The target is a bacterial chemotaxis protein.

Target sequence: MKEFIEYLTRQIDAGRDDIMALEKDGRQDDADFAKVRTNIYEVCRTVTNALKDRPNAGAGAVKAQLERFRTAWQAALDKAREHGDARNIVVEETKLAALADVAAHFPEADR

Starting nanobody, numbered sequentially along the chain: QVQLVESGGGLVQAGGSLRLSCAASGADFEFMSMTWFRQAPGKEREFVAAVSPSGDSTTYLPSVKGRFTISRDNAKNTVYLQMSSLKPEDTAVYYCGGRYGSISKSDSLIDYWGQGTQVTVSS

Here is the predicted structure of the unmutated complex.
Amino acid sequence: MKEFIEYLTRQIDAGRDDIMALEKDGRQDDADFAKVRTNIYEVCRTVTNALKDRPNAGAGAVKAQLERFRTAWQAALDKAREHGDARNIVVEETKLAALADVAAHFPEADR
Amino acid sequence: QVQLVESGGGLVQAGGSLRLSCAASGADFEFMSMTWFRQAPGKEREFVAAVSPSGDSTTYLPSVKGRFTISRDNAKNTVYLQMSSLKPEDTAVYYCGGRYGSISKSDSLIDYWGQGTQVTVSS
Repeated sequence: MKEFIEYLTRQIDAGRDDIMALEKDGRQDDADFAKVRTNIYEVCRTVTNALKDRPNAGAGAVKAQLERFRTAWQAALDKAREHGDARNIVVEETKLAALADVAAHFPEADR
Repeated sequence: QVQLVESGGGLVQAGGSLRLSCAASGADFEFMSMTWFRQAPGKEREFVAAVSPSGDSTTYLPSVKGRFTISRDNAKNTVYLQMSSLKPEDTAVYYCGGRYGSISKSDSLIDYWGQGTQVTVSS
């Protein structure tokens, strides 16, 4: 879990640097999508830290919460596609891609 | 799946006060920033106030700053909007929105919406 939190923190720091550079360069649309991606790493770190501080929490509880995020954001993407909402399609796809990366770095088995 | 239910709306005289509540069901409230939006008839929905997941950070629409106060009680899964010095231009349907992570003023980044509660301020 410690290495996972460190990974999330590195992604957040890199994302904040990307946002700053994009805004300085006047690329506000790209900066907005970088904010979406960076927020996913922030929320996953918040969940992980909150659940590791509880007496009965563990990796299983973190994993279950990440799956609830995936389900909710997939439903939001499906709705955006149904309405042809091009910007929100990109927003929800960005969230799901970041979450998949988080899940790929999630520690296995020993929790 | 999070459900948000607003309450506390109603008819109030100008200069009066009203407290809106937004109750969340589900396990996710403590991970969400919470935002109030409002929409008057024939107008676009506008940001009113937001509070971070911990409650440590808040932001307000300039025209309501000093009159409205957003707060949250994570033990009760509830966010509040205390409205004071109400004006007729505050008349709107008020919506509670939840977003995972940090505050955003953009309604397109809200993950869950409530159904809204009507606030009417008479002269």

All structures and outcomes come from a prediction model and its scoring of the interface, with no experimental check.

## Histidine at 111

D111H is inferior by the score to the starting design, which remains the template. Asp111, in the binder's CDR3, forms a salt bridge with target Lys95 while lying near the like-charged Glu92. Histidine removes the negative charge and adds a ring, but the model cannot place this variant reliably, so the cause stays open.

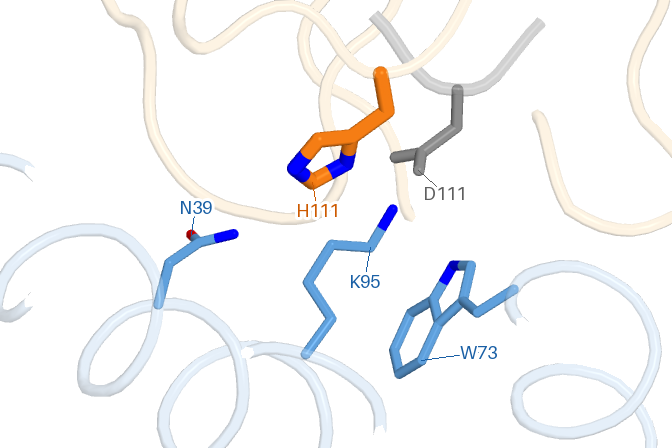
D111H near target Asn39, Trp73 and Lys95, with the old side chain gray, the new one orange and target residues blue. Dashes in these pictures mark polar contacts in a single prediction; the text goes by what most predictions agree on, which may be fewer bonds.

## Serine at 101

G101S is less likely to bind, by the model. Gly101 in CDR3 only grazes target Asn39 and Val43, and serine yields no dependable pose. Glycine may matter for its small size or for the backbone angles it permits.

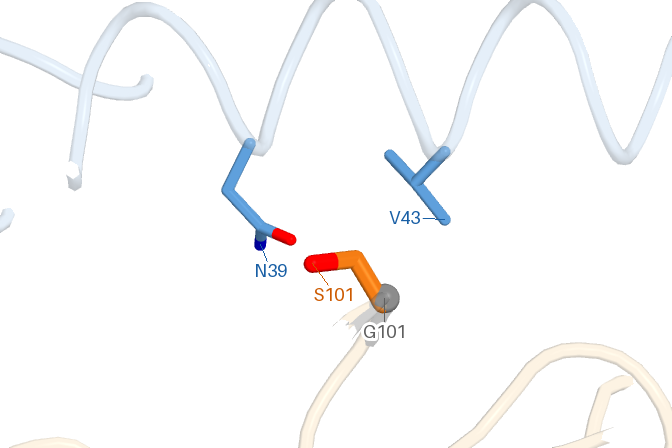
G101S laid onto the template's pose, beside target Asn39 and Val43.

## Tyrosine at 101

G101Y is expected to reduce affinity. An aromatic ring could in principle extend glycine's light contact with target Val43, yet the docking becomes uncertain. Since small and large replacements both lose, this point in the loop may tolerate a side chain poorly.

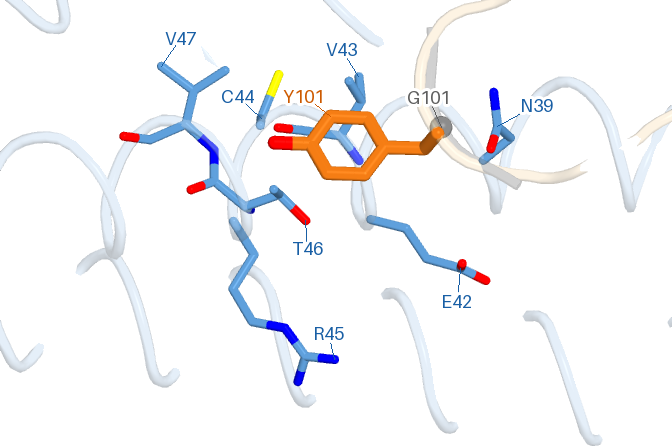
G101Y laid onto the template's pose, with target Asn39 and Glu42 through Val47.

## Phenylalanine at 111

By the score, D111F is inferior to the template. Phenylalanine cannot keep the salt bridge to target Lys95, and no trustworthy complex emerges. As with histidine, a ring may be awkward beside the target's charged Glu92 and Lys95.

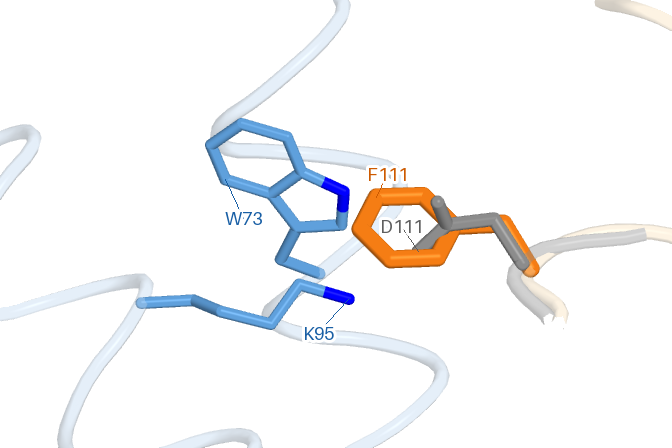
D111F laid onto the template's pose, near target Trp73 and Lys95.

## Glutamine at 102

S102Q leaves predicted affinity about the same and is not kept. Ser102 in CDR3 hydrogen-bonds to target Asn39 through both backbone and side-chain interactions, whereas the longer glutamine rests against target Glu42. The new packing may offset the lost bonds.

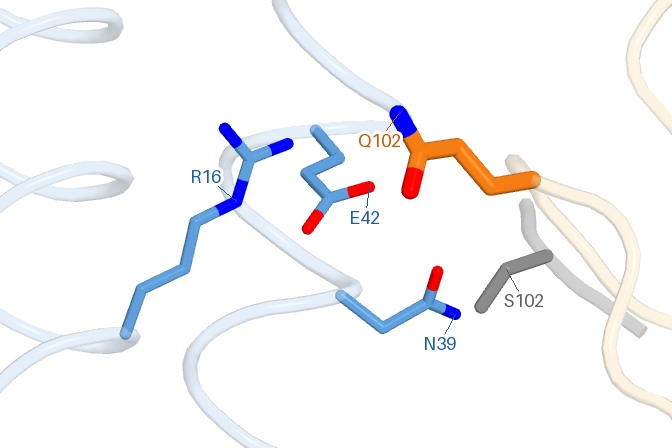
S102Q with target Arg16, Asn39 and Glu42.

## Threonine at 111

D111T is far superior by the score and becomes the template. The small, neutral threonine makes no lasting contact, giving up both the attraction to target Lys95 and the repulsion from Glu92. Meanwhile, Phe31 in the binder's CDR1 gains packing against target Leu51. Relieved repulsion or this added burial could contribute, and the salt bridge is evidently dispensable here.

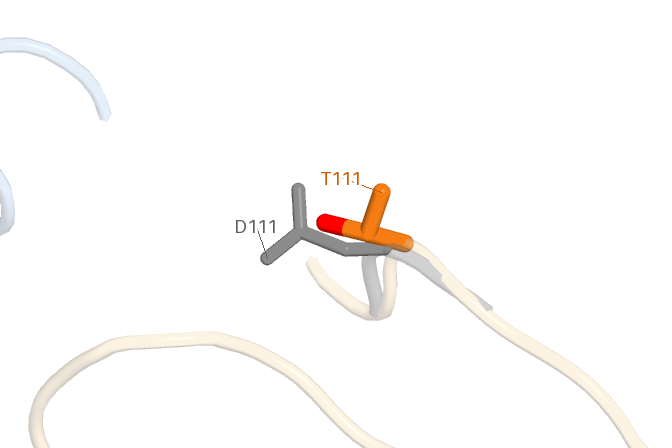
D111T with the old binder laid onto the new pose and no target residue near enough to draw.

## Valine at 102, arginine at 108

S102V/S108R is expected to enhance affinity greatly, and both CDR3 mutations are carried forward. Valine keeps the backbone hydrogen bond to target Asn39 and trades serine's other hydrogen bonds, to Asn39 and by now Glu42, for packing on Glu42. Binder Ser108 had no stable partner, but arginine reaches a salt bridge with target Asp32, despite the target's positive Lys35 and Arg87 nearby. Neither mutation is tested alone, so the credit belongs to the pair.

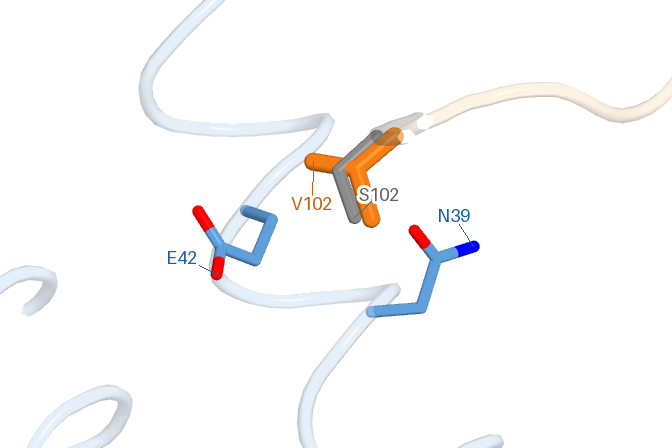
S102V beside target Asn39 and Glu42.

## Leucine at 31

With F31L, the binder is much less likely to bind, by the model. Its Phe31 lies against target Val47, Leu51 and Gln65, while leucine meets only Ala50, and the pose shifts. Binder Asp28 leaves target Gln65 and Arg68 for Arg54, and binder Arg99 exchanges packing on target Asn39 for contact with Val43 and a salt bridge to Glu42. The ring seems to anchor CDR1 in a way that a smaller hydrophobic group cannot.

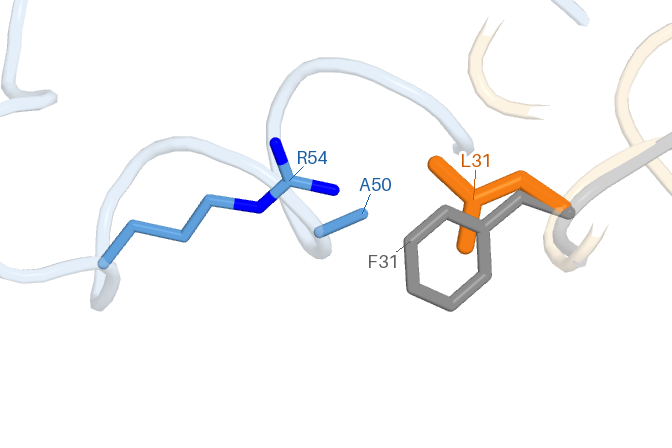
F31L near target Ala50 and Arg54, with the old binder laid onto the new pose.

## Glutamate at 28, isoleucine at 102

D28E/V102I is far inferior by the score. In CDR1, glutamate preserves the salt bridge to target Arg68 but packs against Gln65 instead of hydrogen-bonding to it. Isoleucine repeats valine's contacts, and binder Phe31 picks up target Phe69. The lost bond or the extra bulk may matter, though such modest changes hardly explain so large a drop.

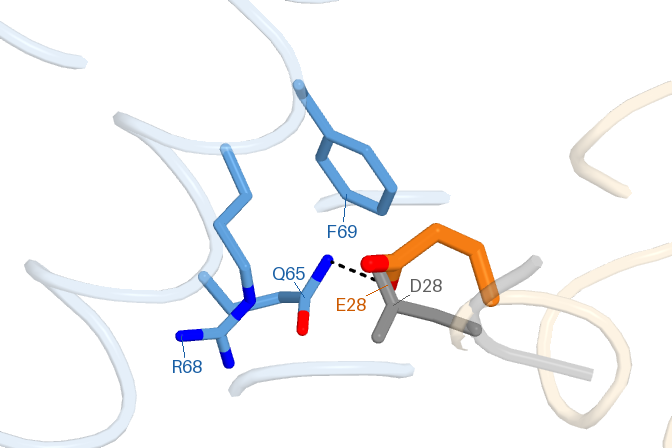
D28E with target Gln65, Arg68 and Phe69.

## Leucine at 31, methionine at 100

F31L/Y100M is expected to reduce affinity sharply. In the template, Tyr100 of CDR3 leans on target Phe69 and makes a backbone hydrogen bond to Asn39. With both aromatic rings replaced, the model finds no convincing arrangement. F31L is already damaging alone, so methionine's effect is unknown.

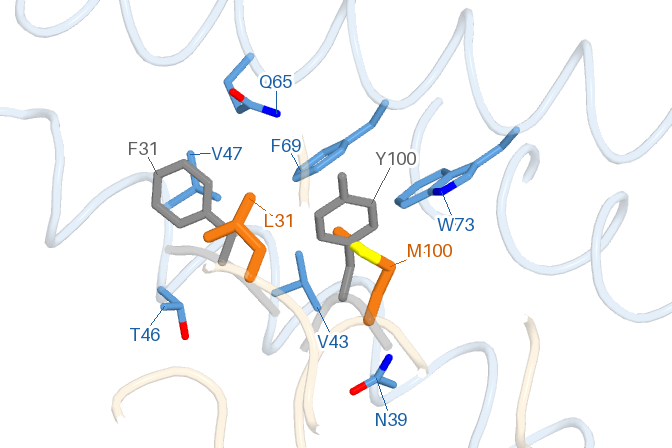
F31L/Y100M amid target residues including Asn39, Val47, Gln65 and Phe69.

## Glycine at 99, valine at 109

The model makes R99G/L109V much less likely to bind. In CDR3, Arg99 hydrogen-bonds to and lies along target Asn39, while Leu109 presses against target Lys35. The variant's placement is unreliable. Shortening both residues plausibly removes support from the loop, though their effects cannot be separated.

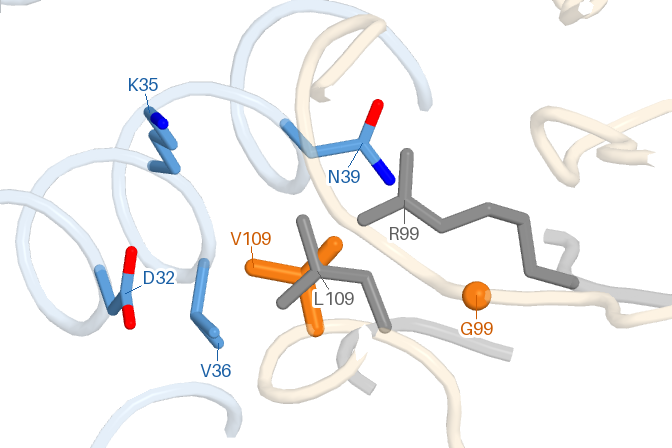
R99G/L109V with target Asp32, Lys35, Val36 and Asn39.

## Methionine at 30, arginine at 111

E30M/T111R comes out far inferior by the score. Methionine lacks the charge that pairs CDR1's Glu30 with target Arg54, and arginine puts a long, positive side chain where threonine only brushes target Lys95. Either could hurt, but there is no credible pose to inspect.

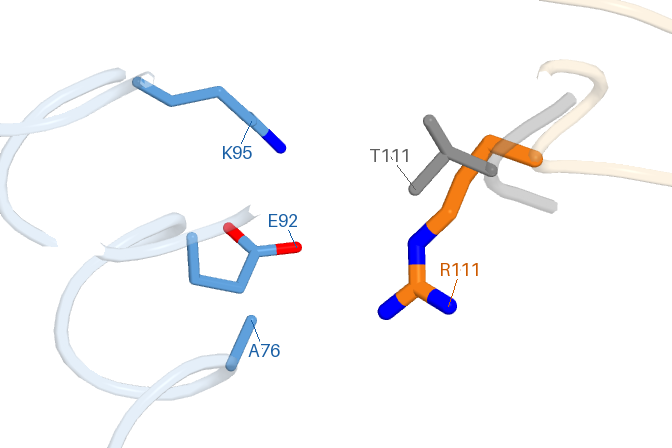
T111R near target Ala76, Glu92 and Lys95.

## Isoleucine at 109

L109I is expected to reduce affinity greatly. Leucine's packing on target Lys35 gives way to a faint contact with Asp32. Binder Phe31 also loses target Leu51, although binder Arg108 gains a salt bridge to target Asp29. Since the two side chains are isomers, shape is the likely issue, with isoleucine branching closer to the backbone.

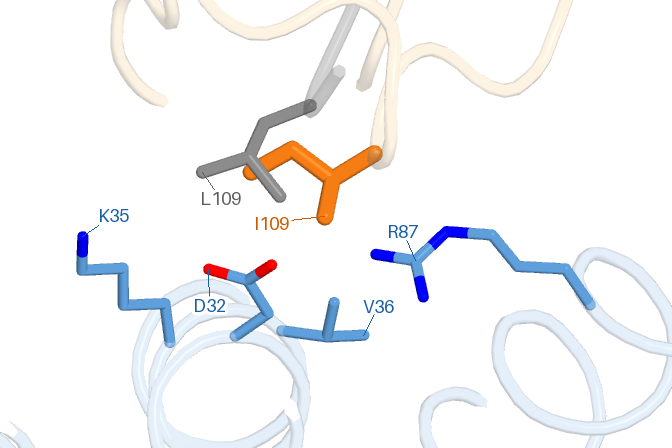
L109I with target Asp32, Lys35, Val36 and Arg87.

## Aspartate at 111

T111D is superior by the score and becomes the template. Restoring the original aspartate recovers the salt bridge to target Lys95, along with the unfavorable proximity to Glu92, and binder Arg108 gains a backbone hydrogen bond to target Arg87. The preference at 111 has thus reversed since S102V/S108R arrived. Perhaps CDR3 now sits where the attraction outweighs the repulsion.

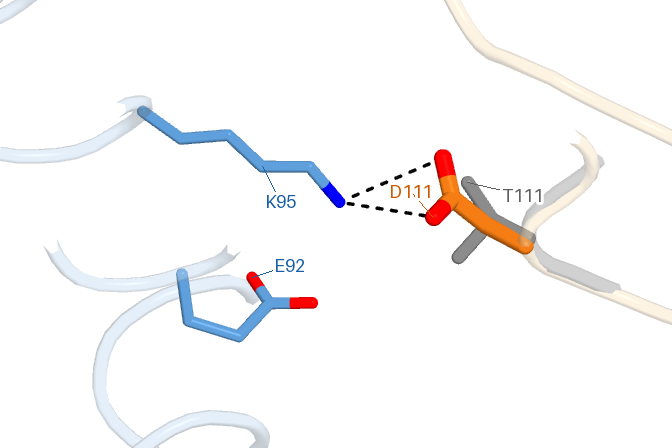
T111D beside target Glu92 and Lys95.

## Threonine at 31

F31T is far less likely to bind, by the model. The binder's phenylalanine now covers target Val47, Ala50, Leu51 and Gln65, whereas threonine contacts only Phe69. Binder Tyr100 gains target Trp73, but binder Arg99 loses its hydrogen bond to target Asn39. A small polar residue appears unable to cover this largely hydrophobic patch.

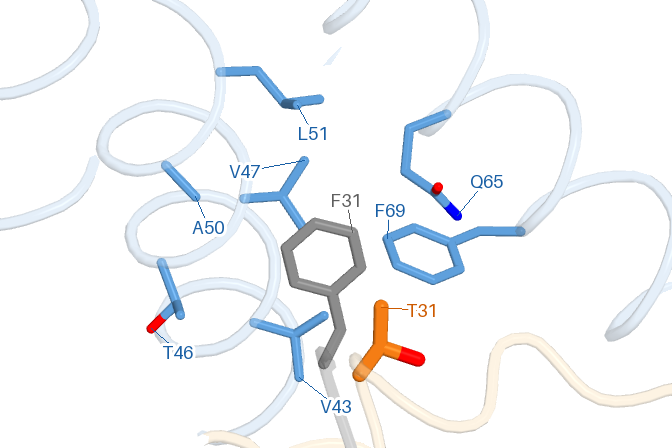
F31T among target residues including Val47, Ala50, Leu51, Gln65 and Phe69.

## Histidine at 109

By the score, L109H is far inferior. Leucine in this template rests on target Asp32 and Lys35, while histidine merely skims Asp32, and the backbone bond between binder Arg108 and target Arg87 disappears. A flat, polar ring probably fits lysine's aliphatic stem less well than leucine does.

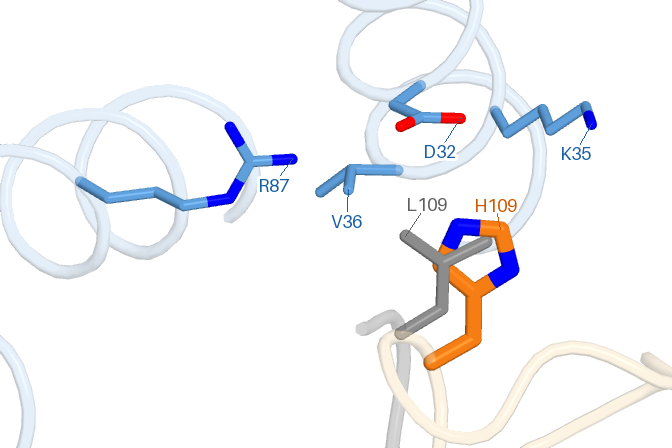
L109H with target Asp32, Lys35, Val36 and Arg87.

## Histidine at 31, tyrosine at 108

F31H/R108Y is expected to reduce affinity by a wide margin. The binder docks differently, with His31 retaining only target Ala50. Tyrosine hydrogen-bonds to target Asp32 and packs against it and Val36, but arginine's salt bridge and backbone bond to target Arg87 are gone. Other replacements of binder Phe31 are costly alone, so tyrosine's share is unclear.

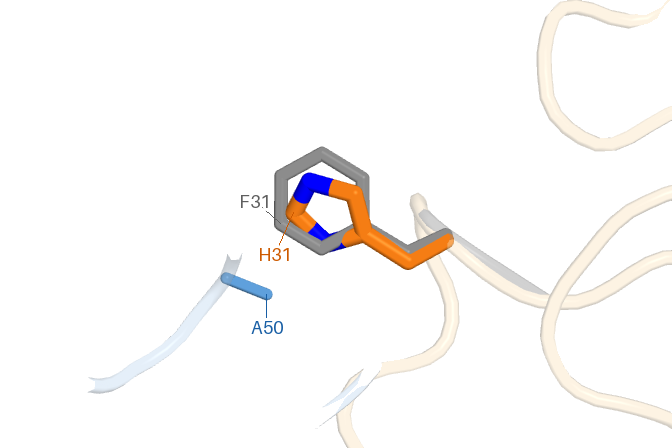
F31H beside target Ala50, with the old binder laid onto the new pose.

## Arginine at 30

E30R is about as likely to bind as the template, by the model, and is not adopted. A salt bridge with target Arg54 becomes a meeting of like charges, while binder Tyr100 gains packing on target Trp73. Either the bridge contributes little, as is common for exposed ion pairs, or the new packing compensates.

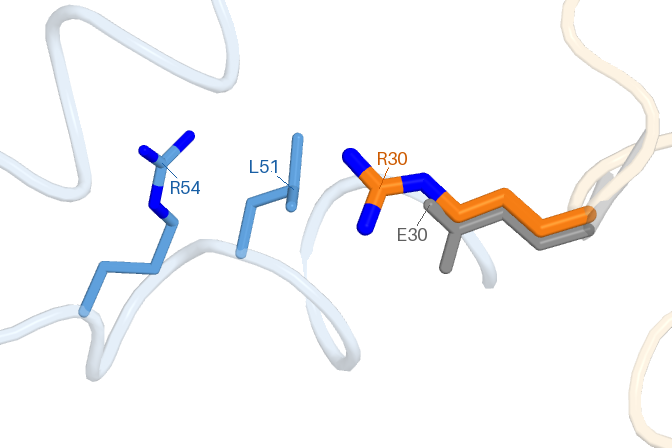
E30R near target Leu51 and Arg54.

## The resulting design

The best design is the template left by T111D. It differs from the start only by S102V/S108R, is far superior to it by the score, and has a confidently predicted interface.

Final sequence: QVQLVESGGGLVQAGGSLRLSCAASGADFEFMSMTWFRQAPGKEREFVAAVSPSGDSTTYLPSVKGRFTISRDNAKNTVYLQMSSLKPEDTAVYYCGGRYGVISKSDRLIDYWGQGTQVTVSS

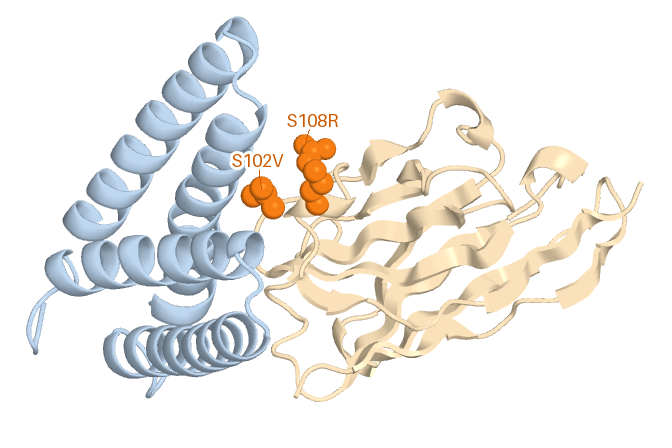
The final complex, with the target pale blue, the binder pale orange and the side chains changed by S102V/S108R as orange spheres.

## What the target wants

In the binder's CDR1, the predictions favor phenylalanine at 31, spread over target Val47, Ala50, Leu51 and Gln65. Aspartate at 28 suits target Gln65 and Arg68, though the evidence comes from a double mutation, while the charge at 30 seems negotiable.

In CDR3, they favor glycine at 101, leucine at 109 against target Asp32 and Lys35, and the pairing of valine at 102 on target Glu42 with arginine at 108 on target Asp32. Binder Arg99 and Tyr100 hold target Asn39 and look worth keeping, although neither is changed alone. Position 111 does best with a short side chain, with aspartate facing target Lys95 once the binder has Val102 and Arg108.

The predictions disfavor smaller residues at 31, side chains at 101, bulk at 111 and even a conservative change of shape at 109.